# Tuning a nanobody against a DUF4292 protein

The target is a DUF4292 domain-containing protein from Bacteroidota.

Target sequence: MEKSFTFLFLLPFFLFACQPASSEKAANGEEPETAEANPAAKGFNAAESDERAISIADSVMQAMGGRKAWDNIRLLQWDFFGRRTLLWDKFTGDVRIEIPADSSVYIVNINTLSGMAREGGRVVENPDTLRARIQRANSIWINDSYWLAMPFKLKDSGVALKYLGKDTTQAGAPAYVLQLTFQEVGDTPENKYHVYVDAATYLVRQWAYFAKASDQEPAFVTPWDDYQQYGKILLSGNRGKRELANIKVLEKVPEGAFVSLGVLLSE

Starting nanobody, numbered sequentially rather than by an antibody scheme: EVQLVESGGGLVQTGDSLRLSCAASGSIISRFETAWFRQAPGKQRELVARVDSYGSTFYADFAKVRFTISRDTAKQTVYLQMSSLRPEDTAVYYCAVDIPGIDYWGQGTQVTVSS

A model of the two together, with the target as the first chain:
Amino acid sequence: MEKSFTFLFLLPFFLFACQPASSEKAANGEEPETAEANPAAKGFNAAESDERAISIADSVMQAMGGRKAWDNIRLLQWDFFGRRTLLWDKFTGDVRIEIPADSSVYIVNINTLSGMAREGGRVVENPDTLRARIQRANSIWINDSYWLAMPFKLKDSGVALKYLGKDTTQAGAPAYVLQLTFQEVGDTPENKYHVYVDAATYLVRQWAYFAKASDQEPAFVTPWDDYQQYGKILLSGNRGKRELANIKVLEKVPEGAFVSLGVLLSE
Amino acid sequence: EVQLVESGGGLVQTGDSLRLSCAASGSIISRFETAWFRQAPGKQRELVARVDSYGSTFYADFAKVRFTISRDTAKQTVYLQMSSLRPEDTAVYYCAVDIPGIDYWGQGTQVTVSS
């Protein structure tokens, strides 16, 4: 089985009490700021990661709104490149995917790999076909959510981080470059990313995807532009010629969203 | 940079068979979802068949009985075997690959089916 984008994202719950250098701030008459914890997921590959790359990843999390703000976002909805509309419940693992061009709706749980599907306007009833469609929907979610949320996932399970030095984005911004590689059980994980972190803001501004880590040229390079605030976090919708559109953070599950195979989101 | 080159189109008669080929640069065919689309004159481009990264296939209703999509990973090539061709199958046929959400397209190959 080939796993191009298959890795599990487990967000550990972490109780943290940060004890900053408060004596220094008290001397200046200001309350000290505490650094927010950004604990790595259990399967994060710290042994193969650079300390500087980890520090930059923590600064990216802070710039995006912080780990607590990200963990408290429950429902994300977005249009992916004009191709699909996704609704993701981060708390339950339920995902809804609507693909209008082929009259498909998928409802899957990414933790149990179970769900329901309508394809070509017809409910998928054959168990073998349904299992294949659930696998496809899970792969779509892995990919489409990474295009949205990658800056929050730099210390996720399976990730190894290397610092590659300074460089300039295609748009001319000075950046720190991180290499992301992935460790998978029993297989040689073959893809990698180069992620360009703006040296002034610590926002991700560009990435390059390599279908194999050994490839000399990326399969694609896109910007990460036009960050907007959604609740307490920032999200970027601009990928150059393509966009993540109609981004929404929701507090309540829309009626029927994880039980009805009727079109609900993309109308 | 990903390159896709279709071949195997041409002029055929009703009832004939054709095999279209799509050669891909790099090692991408077995790793990513691939598909065949077609566009007839004056019509929108439509899906013919796809094979996902796990090897599972989907066919449009018009293709389900008469067409077969397959892959040769050693040659990095995806095929569309078309049988019992009809004049309404006349179209430009395009190969596409989905590399993490970005679709890449070949130039297309013309299939013309005469009565």
């Amino acid at each position: 089985m080939e796993k191009s984008f298959t890795f599990l994202f487990l967000l550990p719950f972490f109780l943290f009490a940060c004890q900053p250098a408060s004596s220094e701030k008290a001397a200046n008459g200001e309350e000290p700021e505490t650094a927010e914890a950004n604990p790595a997921a259990k399967g994060f590959n710290a042994a193969e990661s650079d300390e500087r790359a980890i520090s930059i990843a923590d600064s990216v999390m802070q710039a995006m709104g912080g780990r607590k703000a990200w963990d408290n976002i429950r429902l994300l909805q977005w249009d992916f490149f004009g191709r699909r509309t996704l609704l993701w419940d981060k708390f339950t693992g339920d995902v809804r995917i609507e693909i209008p061009a082929d009259s498909s709706v998928y409802i899957v749980n990414i933790n149990t790999l179970s769900g329901m599907a309508r394809e070509g306007g017809r409910v998928v009833e054959n168990p073998d076909t349904l299992r294949a469609r659930i696998q496809r929907a899970n792969s779509i979610w892995i990919n489409d959510s990474y295009w949205l949320a990658m800056p929050f996932k730099l210390k996720d399970s399976g990730v190894a981080l290397k610092y590659l030095g300074k460089d300039t984005t295609q748009a001319g911004a000075p950046a720190y470059v991180l290499q992301l590689t992935f460790q998978e059980v029993g297989d040689t994980p073959e893809n990698k990313y180069h992620v360009y972190v703006d040296a002034a803001t610590y926002l991700v501004r560009q990435w390059a995807y390599f279908a194999k880590a050994s490839d000399q040229e990326p399969a694609f390079v896109t910007p990460w532009d036009d960050y907007q605030q959604y609740g307490k976090i920032l999200l970027s919708g601009n990928r150059g010629k393509r966009e993540l559109a109609n981004i929404k953070v929701l507090e309540k599950v829309p009626e029927g969203a994880f039980v009805s195979l009727g079109v609900l989101l993309s109308e | 940079e990903v390159q896709l080159v279709e071949s195997g189109g041409g002029l055929v008669q009703t009832g004939d068979s054709l095999r279209l080929s799509c050669a891909a640069s790099g090692s991408i065919i077995s790793r990513f979802e691939t598909a065949w689309f077609r566009q007839a004159p004056g019509k929108q481009r439509e899906l013919v068949a796809r094979v996902d990264s796990y090897g599972s296939t989907f066919y449009a209703d018009f293709a389900k009985v008469r067409f077969t999509i397959s892959r040769d990973t050693a040659k990095q090539t995806v095929y569309l075997q078309m049988s019992s061709l009809r004049p309404e199958d006349t179209a430009v046929y395009y190969c596409a690959v989905d590399i993490p959400g970005i679709d890449y397209w070949g130039q297309g190959t013309q299939v013309t089916v005469s009565s």

All structures and outcomes here come from computation, not experiment.

## Charged residues across the binding loops

In CDR1, the binder's Arg31 hydrogen-bonds to the backbone of target Ala211, while Asp98 in CDR3 forms a salt bridge with target Arg83. Is the nanobody predicted to bind better with Arg31→Glu and Asp98→His?

No, far worse. No reliable bound pose emerges. Removing the negative charge beside target Arg83 may contribute, but either substitution could be responsible. The starting design remains the parent, the best design so far.

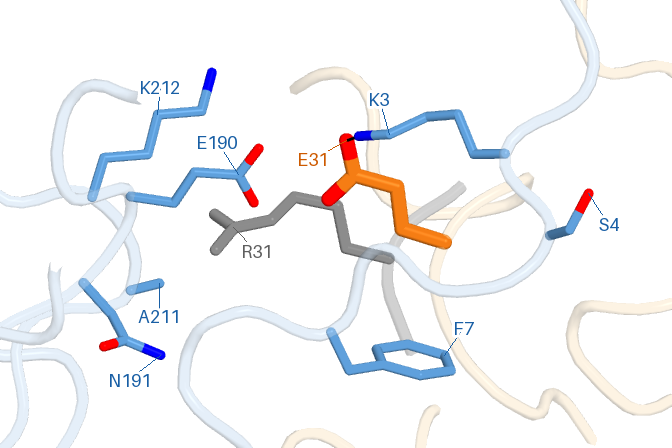
Arg31→Glu near target Glu190, Ala211 and Lys212, with the old side chain gray, the new one orange and target residues blue. The close-ups each come from a single predicted structure, whose polar contacts are dashed; only those that persist from model to model count as bonds in the text.

The next trial pairs Arg31→Asp with Asp52→Asn, at a CDR2 position that only grazes target Arg136. Does this variant gain or lose predicted affinity?

It loses affinity in the model. Binder Asp31 forms a salt bridge with target Lys212 but sits near the like-charged Asp215. The pose shifts, and binder Arg50 loses its salt bridges to target Asp102 and Glu119, which may outweigh the new pairing.

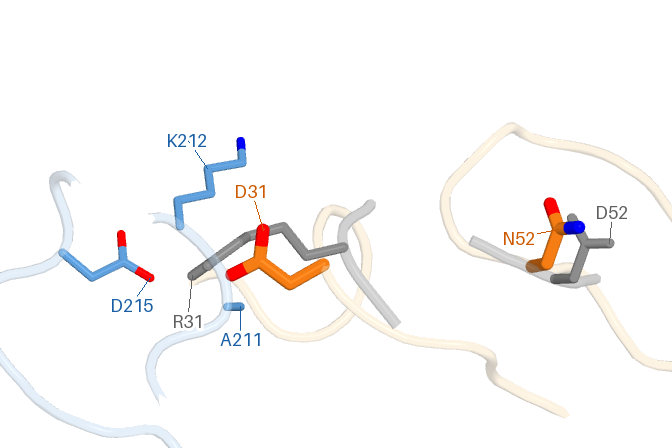
Arg31→Asp and Asp52→Asn, with the parent overlaid on the new pose and target Ala211, Lys212 and Asp215 drawn.

## The aromatic edge of CDR2

The binder's Phe58 rests against target Glu119. Is Phe58→Glu tolerated without loss of predicted affinity?

No, the computed loss is large, and the complex cannot be placed with confidence. Trading a ring for a carboxylate beside an acidic target residue plausibly replaces packing with repulsion.

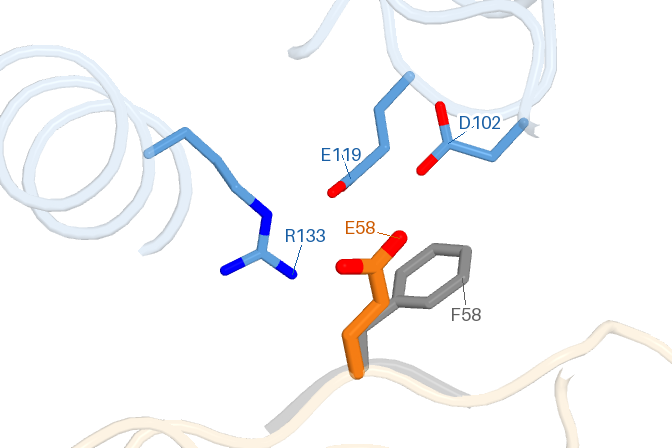
Phe58→Glu overlaid on the parent's pose, near target Asp102, Glu119 and Arg133.

## The middle of CDR3

Binder Ile99 lies against target Tyr209, and the backbone of binder Gly101 hydrogen-bonds to target Arg83. How does a variant with Ile99→Met and Gly101→Arg stack up against the parent?

Far behind it on predicted binding. Met99 only brushes target Ala219, while Arg101 leans on target Trp147 and Phe220. Binder Ile102 loses contact with that phenylalanine, and binder Phe32 with target Ala211. The arginine may displace useful packing, although its effect is not isolated.

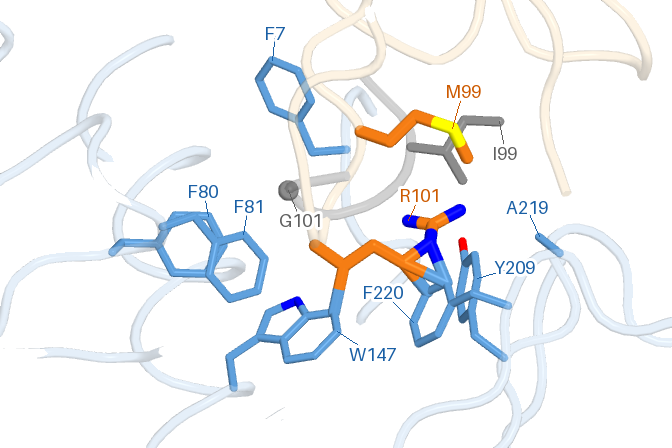
Ile99→Met and Gly101→Arg among target Trp147, Tyr209, Ala219 and Phe220.

Does Gly101→Asp alone, at the same contact with target Arg83, do anything to modelled binding?

Yes, it is predicted to weaken it. The nanobody adopts a different pose, with Asp101 touching target Phe220 and hydrogen-bonding to the backbone of target Val221 instead of to Arg83. The original arrangement may depend on glycine's small size or backbone freedom.

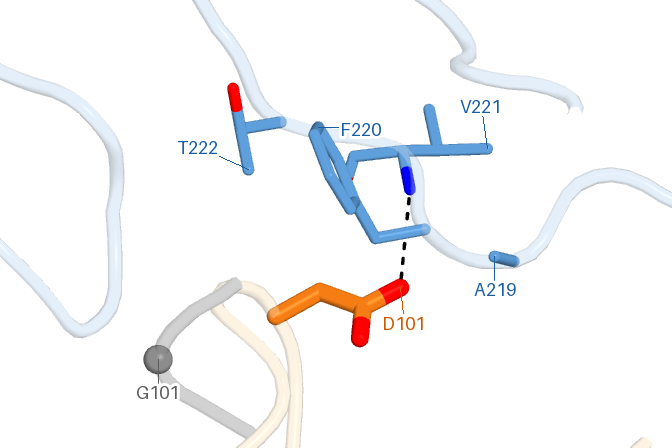
Gly101→Asp near target Phe220 and Val221, with the parent overlaid on the new pose.

## CDR2 and the acidic flank of CDR3

Binder Ser53 has no consistent partner, while binder Asp103 forms a salt bridge with target Arg242. Is binding predicted to improve with Ser53→Arg and Asp103→Glu?

Yes, and this variant becomes the parent. Arg53 just reaches target Ser139, while Glu103 packs against target Arg83 and forms a salt bridge with it. Glutamate's extra reach may suit this basic patch, though neither substitution can take sole credit.

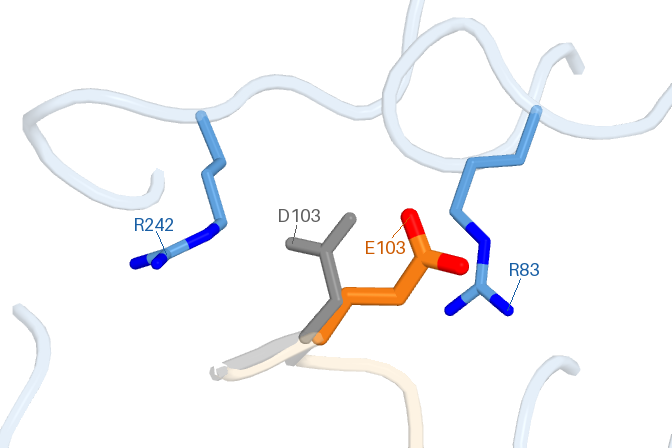
Asp103→Glu with target Arg83 and Arg242.

Binder Tyr54 lies on a target helix, touching its Gln135 and hydrogen-bonding to its Ser139, and binder Phe58 still meets target Glu119. Does predicted affinity rise or fall with Tyr54→Phe and Phe58→Trp?

It rises in the model, and both substitutions carry forward. Phe54 packs against target Gln135 and Ser139, while Trp58 only skims target Glu119 and Arg133. The tyrosine hydroxyl appears dispensable, but these contacts do not clearly explain the gain.

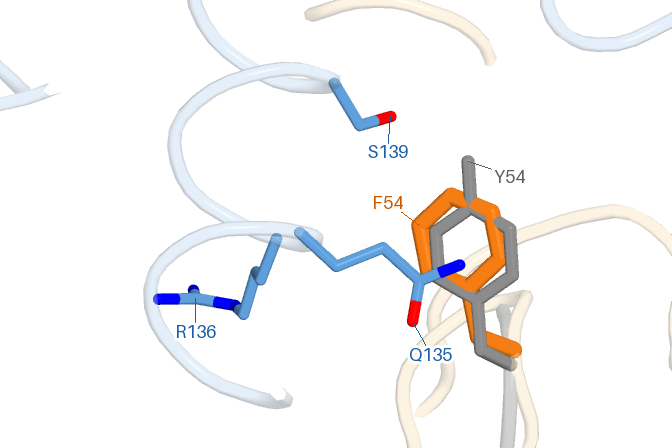
Tyr54→Phe beside target Gln135, Arg136 and Ser139.

## CDR1 together with the other loops

In this parent, Arg31 touches target Ala211 and Glu190, keeping its hydrogen bond to the former and making a salt bridge with the latter. Are Arg31→Asp and Trp58→Glu, which removes that lightly engaged ring, tolerated together?

No, predicted affinity drops sharply. In a shifted pose, binder Asp31, Glu58 and Arg53 form salt bridges with target Lys212, Arg133 and Glu190, respectively. As in the earlier Asp31 variant, however, the aspartate approaches target Asp215 and binder Arg50 loses its acidic partners. The new bridges apparently cannot make up for the disruption.

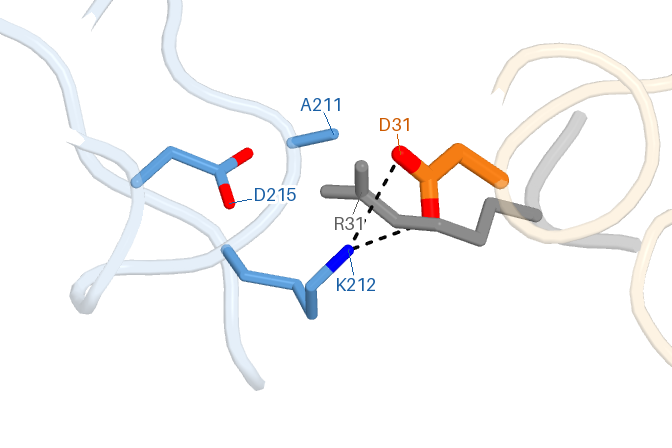
Arg31→Asp near target Ala211, Lys212 and Asp215, with the parent overlaid on the new pose.

Another trial combines Arg31→Tyr, facing target Glu190 and Ala211, with Gly101→Asn, at the backbone bond to target Arg83. How does it compare with the parent?

It falls far behind on computed binding, with no dependable pose to inspect. The result fits a need for glycine at binder position 101, but losing Arg31 could also matter.

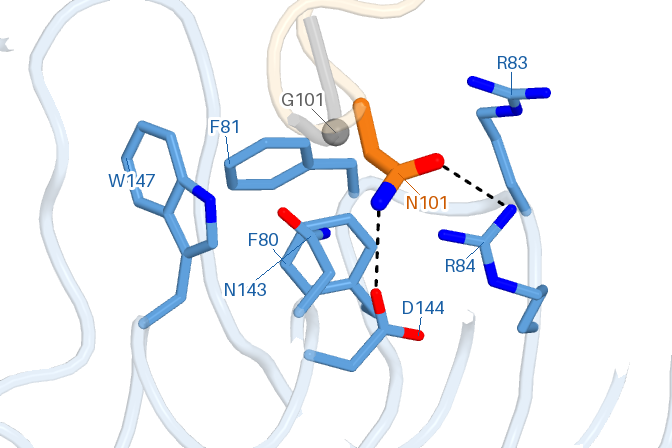
Gly101→Asn amid target Phe80, Phe81, Arg83 and Trp147.

## The CDR3 backbone

Does Gly101→Pro, which constrains the backbone that bonds to target Arg83, change predicted binding at all?

Yes, it greatly weakens modelled binding and leaves no trustworthy pose. Proline lacks an amide hydrogen and cannot adopt many of glycine's conformations, so it probably distorts the loop.

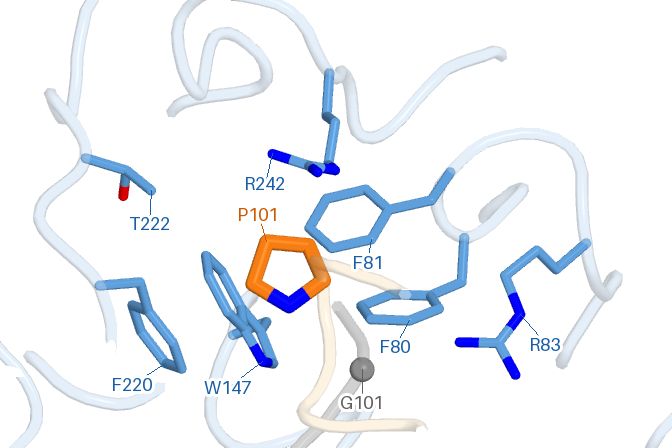
Gly101→Pro overlaid on the parent's pose, near target Phe81, Arg83 and Trp147.

Next door, binder Pro100 rests on target Tyr209 and makes a backbone hydrogen bond to target Trp147. Is the nanobody expected to bind better with Pro100→Ala?

Yes, predicted binding improves, and this becomes the parent. Ala100 keeps those contacts, adds a backbone hydrogen bond to target Asn143 and meets target Phe220, although binder Arg31 loses its bridge to target Glu190. Removing the proline ring frees an amide hydrogen and loosens the backbone, which likely helps the loop settle.

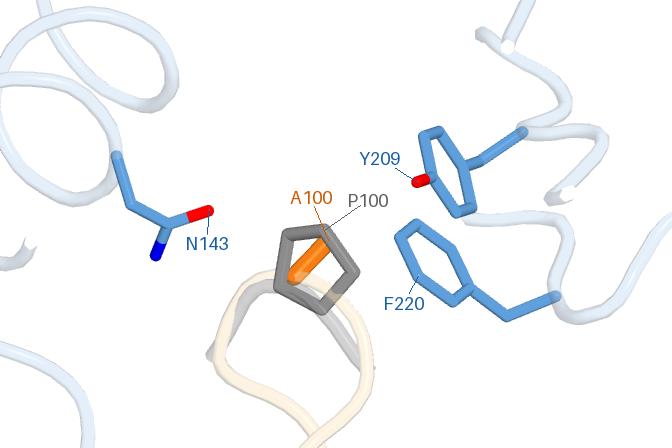
Pro100→Ala with target Asn143, Tyr209 and Phe220.

Binder Ser30 in CDR1 has no lasting target contact, and Gly101 still bonds to target Arg83. Does a variant with Ser30→Arg and Gly101→Pro gain or lose predicted affinity?

It is predicted to lose affinity. Arg30 finds no steady partner. Pro101 keeps the backbone bond and touches target Phe80, Phe81 and Trp147, but binder Ala100 trades target Tyr209 and Phe220 for Phe80, and binder Ile102 leaves target Trp147. Proline seems to fit at its neighbours' expense.

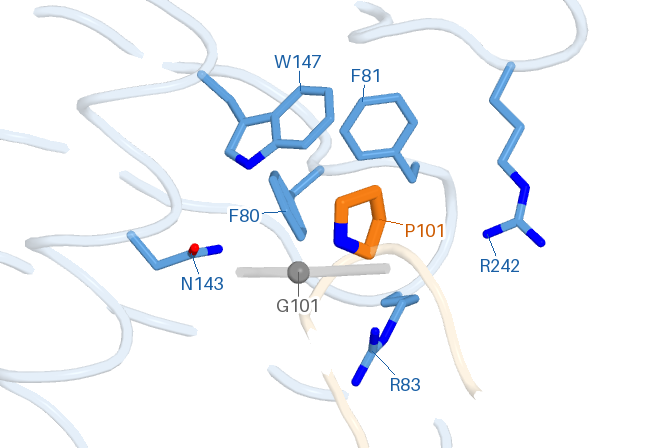
Gly101→Pro with target Phe80, Phe81, Arg83 and Trp147.

Binder Ala100 sits against target Tyr209 and Phe220. Is the bulkier Ala100→Leu tolerated?

Yes, with predicted affinity about unchanged, so the parent keeps alanine. Leu100 preserves the packing and backbone bonds and also reaches target Tyr193. Binder Arg31 regains its bridge to target Glu190 and hydrogen-bonds to target Asn191. These extras bring no clear benefit, suggesting that the backbone matters more than side-chain size at position 100.

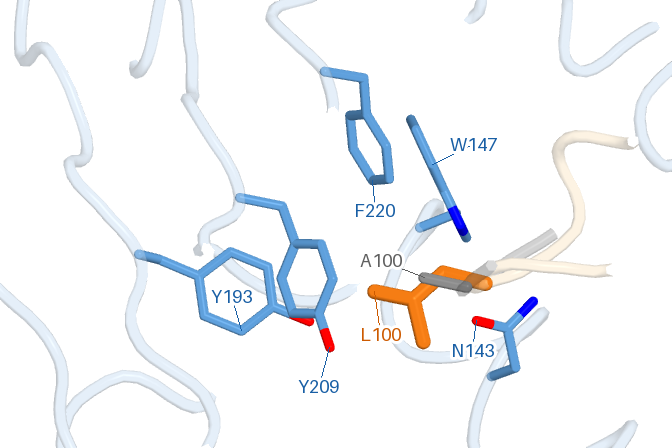
Ala100→Leu among target Asn143, Trp147, Tyr193, Tyr209 and Phe220.

## CDR2 against the helix

Binder Asp52 now packs against target Arg136. Does Asp52→Thr do anything to predicted binding?

Not really; it is neutral in the model and is not kept. Thr52 touches the same arginine, binder Arg31 recovers its bridge to target Glu190, and binder Phe54 loses contact with target Ser139. A negative charge seems unnecessary at position 52.

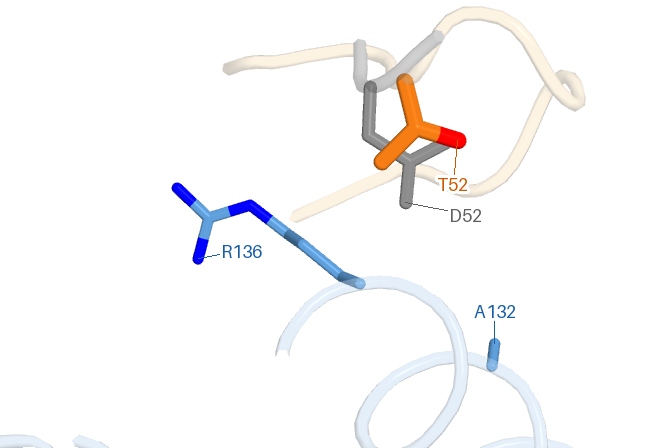
Asp52→Thr beside target Ala132 and Arg136.

## The whole interface

The best design carries Ser53→Arg, Tyr54→Phe, Phe58→Trp, Pro100→Ala and Asp103→Glu. It is predicted to bind far better than the start, with a confidently modelled interface.

Its sequence: EVQLVESGGGLVQTGDSLRLSCAASGSIISRFETAWFRQAPGKQRELVARVDRFGSTWYADFAKVRFTISRDTAKQTVYLQMSSLRPEDTAVYYCAVDIAGIEYWGQGTQVTVSS

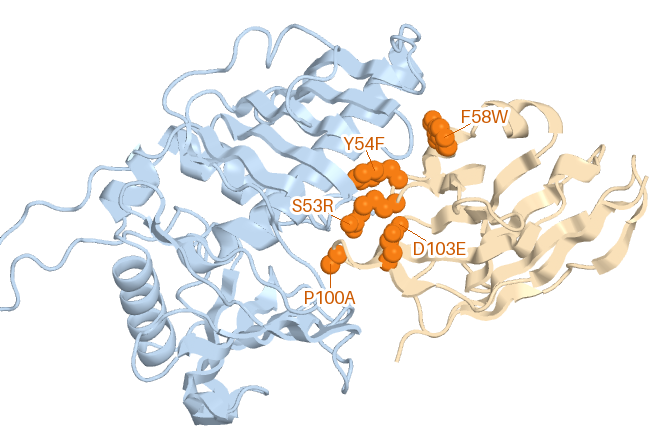
The final complex, with the target pale blue, the binder pale orange and side chains that differ from the start as orange spheres.

The predictions favor a CDR3 that offers both backbone hydrogen bonds and hydrophobic packing. That means alanine or leucine at 100, bonding to target Asn143 and Trp147, and glycine at 101. Around them, binder Ile99 and Ile102 cover target Tyr209, Trp147 and Phe220, while acidic binder Asp98 and Glu103 pair with target Arg83.

Along the target helix, the favored designs have aromatic residues at binder positions 54 and 58, and either aspartate or threonine at 52. They retain salt bridges from binder Glu33 to target Arg136 and from binder Arg50 to target Asp102 and Glu119. In the best design, Arg53 also touches target Phe5, and binder Arg31 and Phe32 hold target Ala211.

The predictions argue against replacing binder Gly101 or putting glutamate at 58. Replacing Arg31 also looks risky, though it is only ever tested alongside other substitutions. Above all, they discourage adding contacts at the cost of those that already define the pose.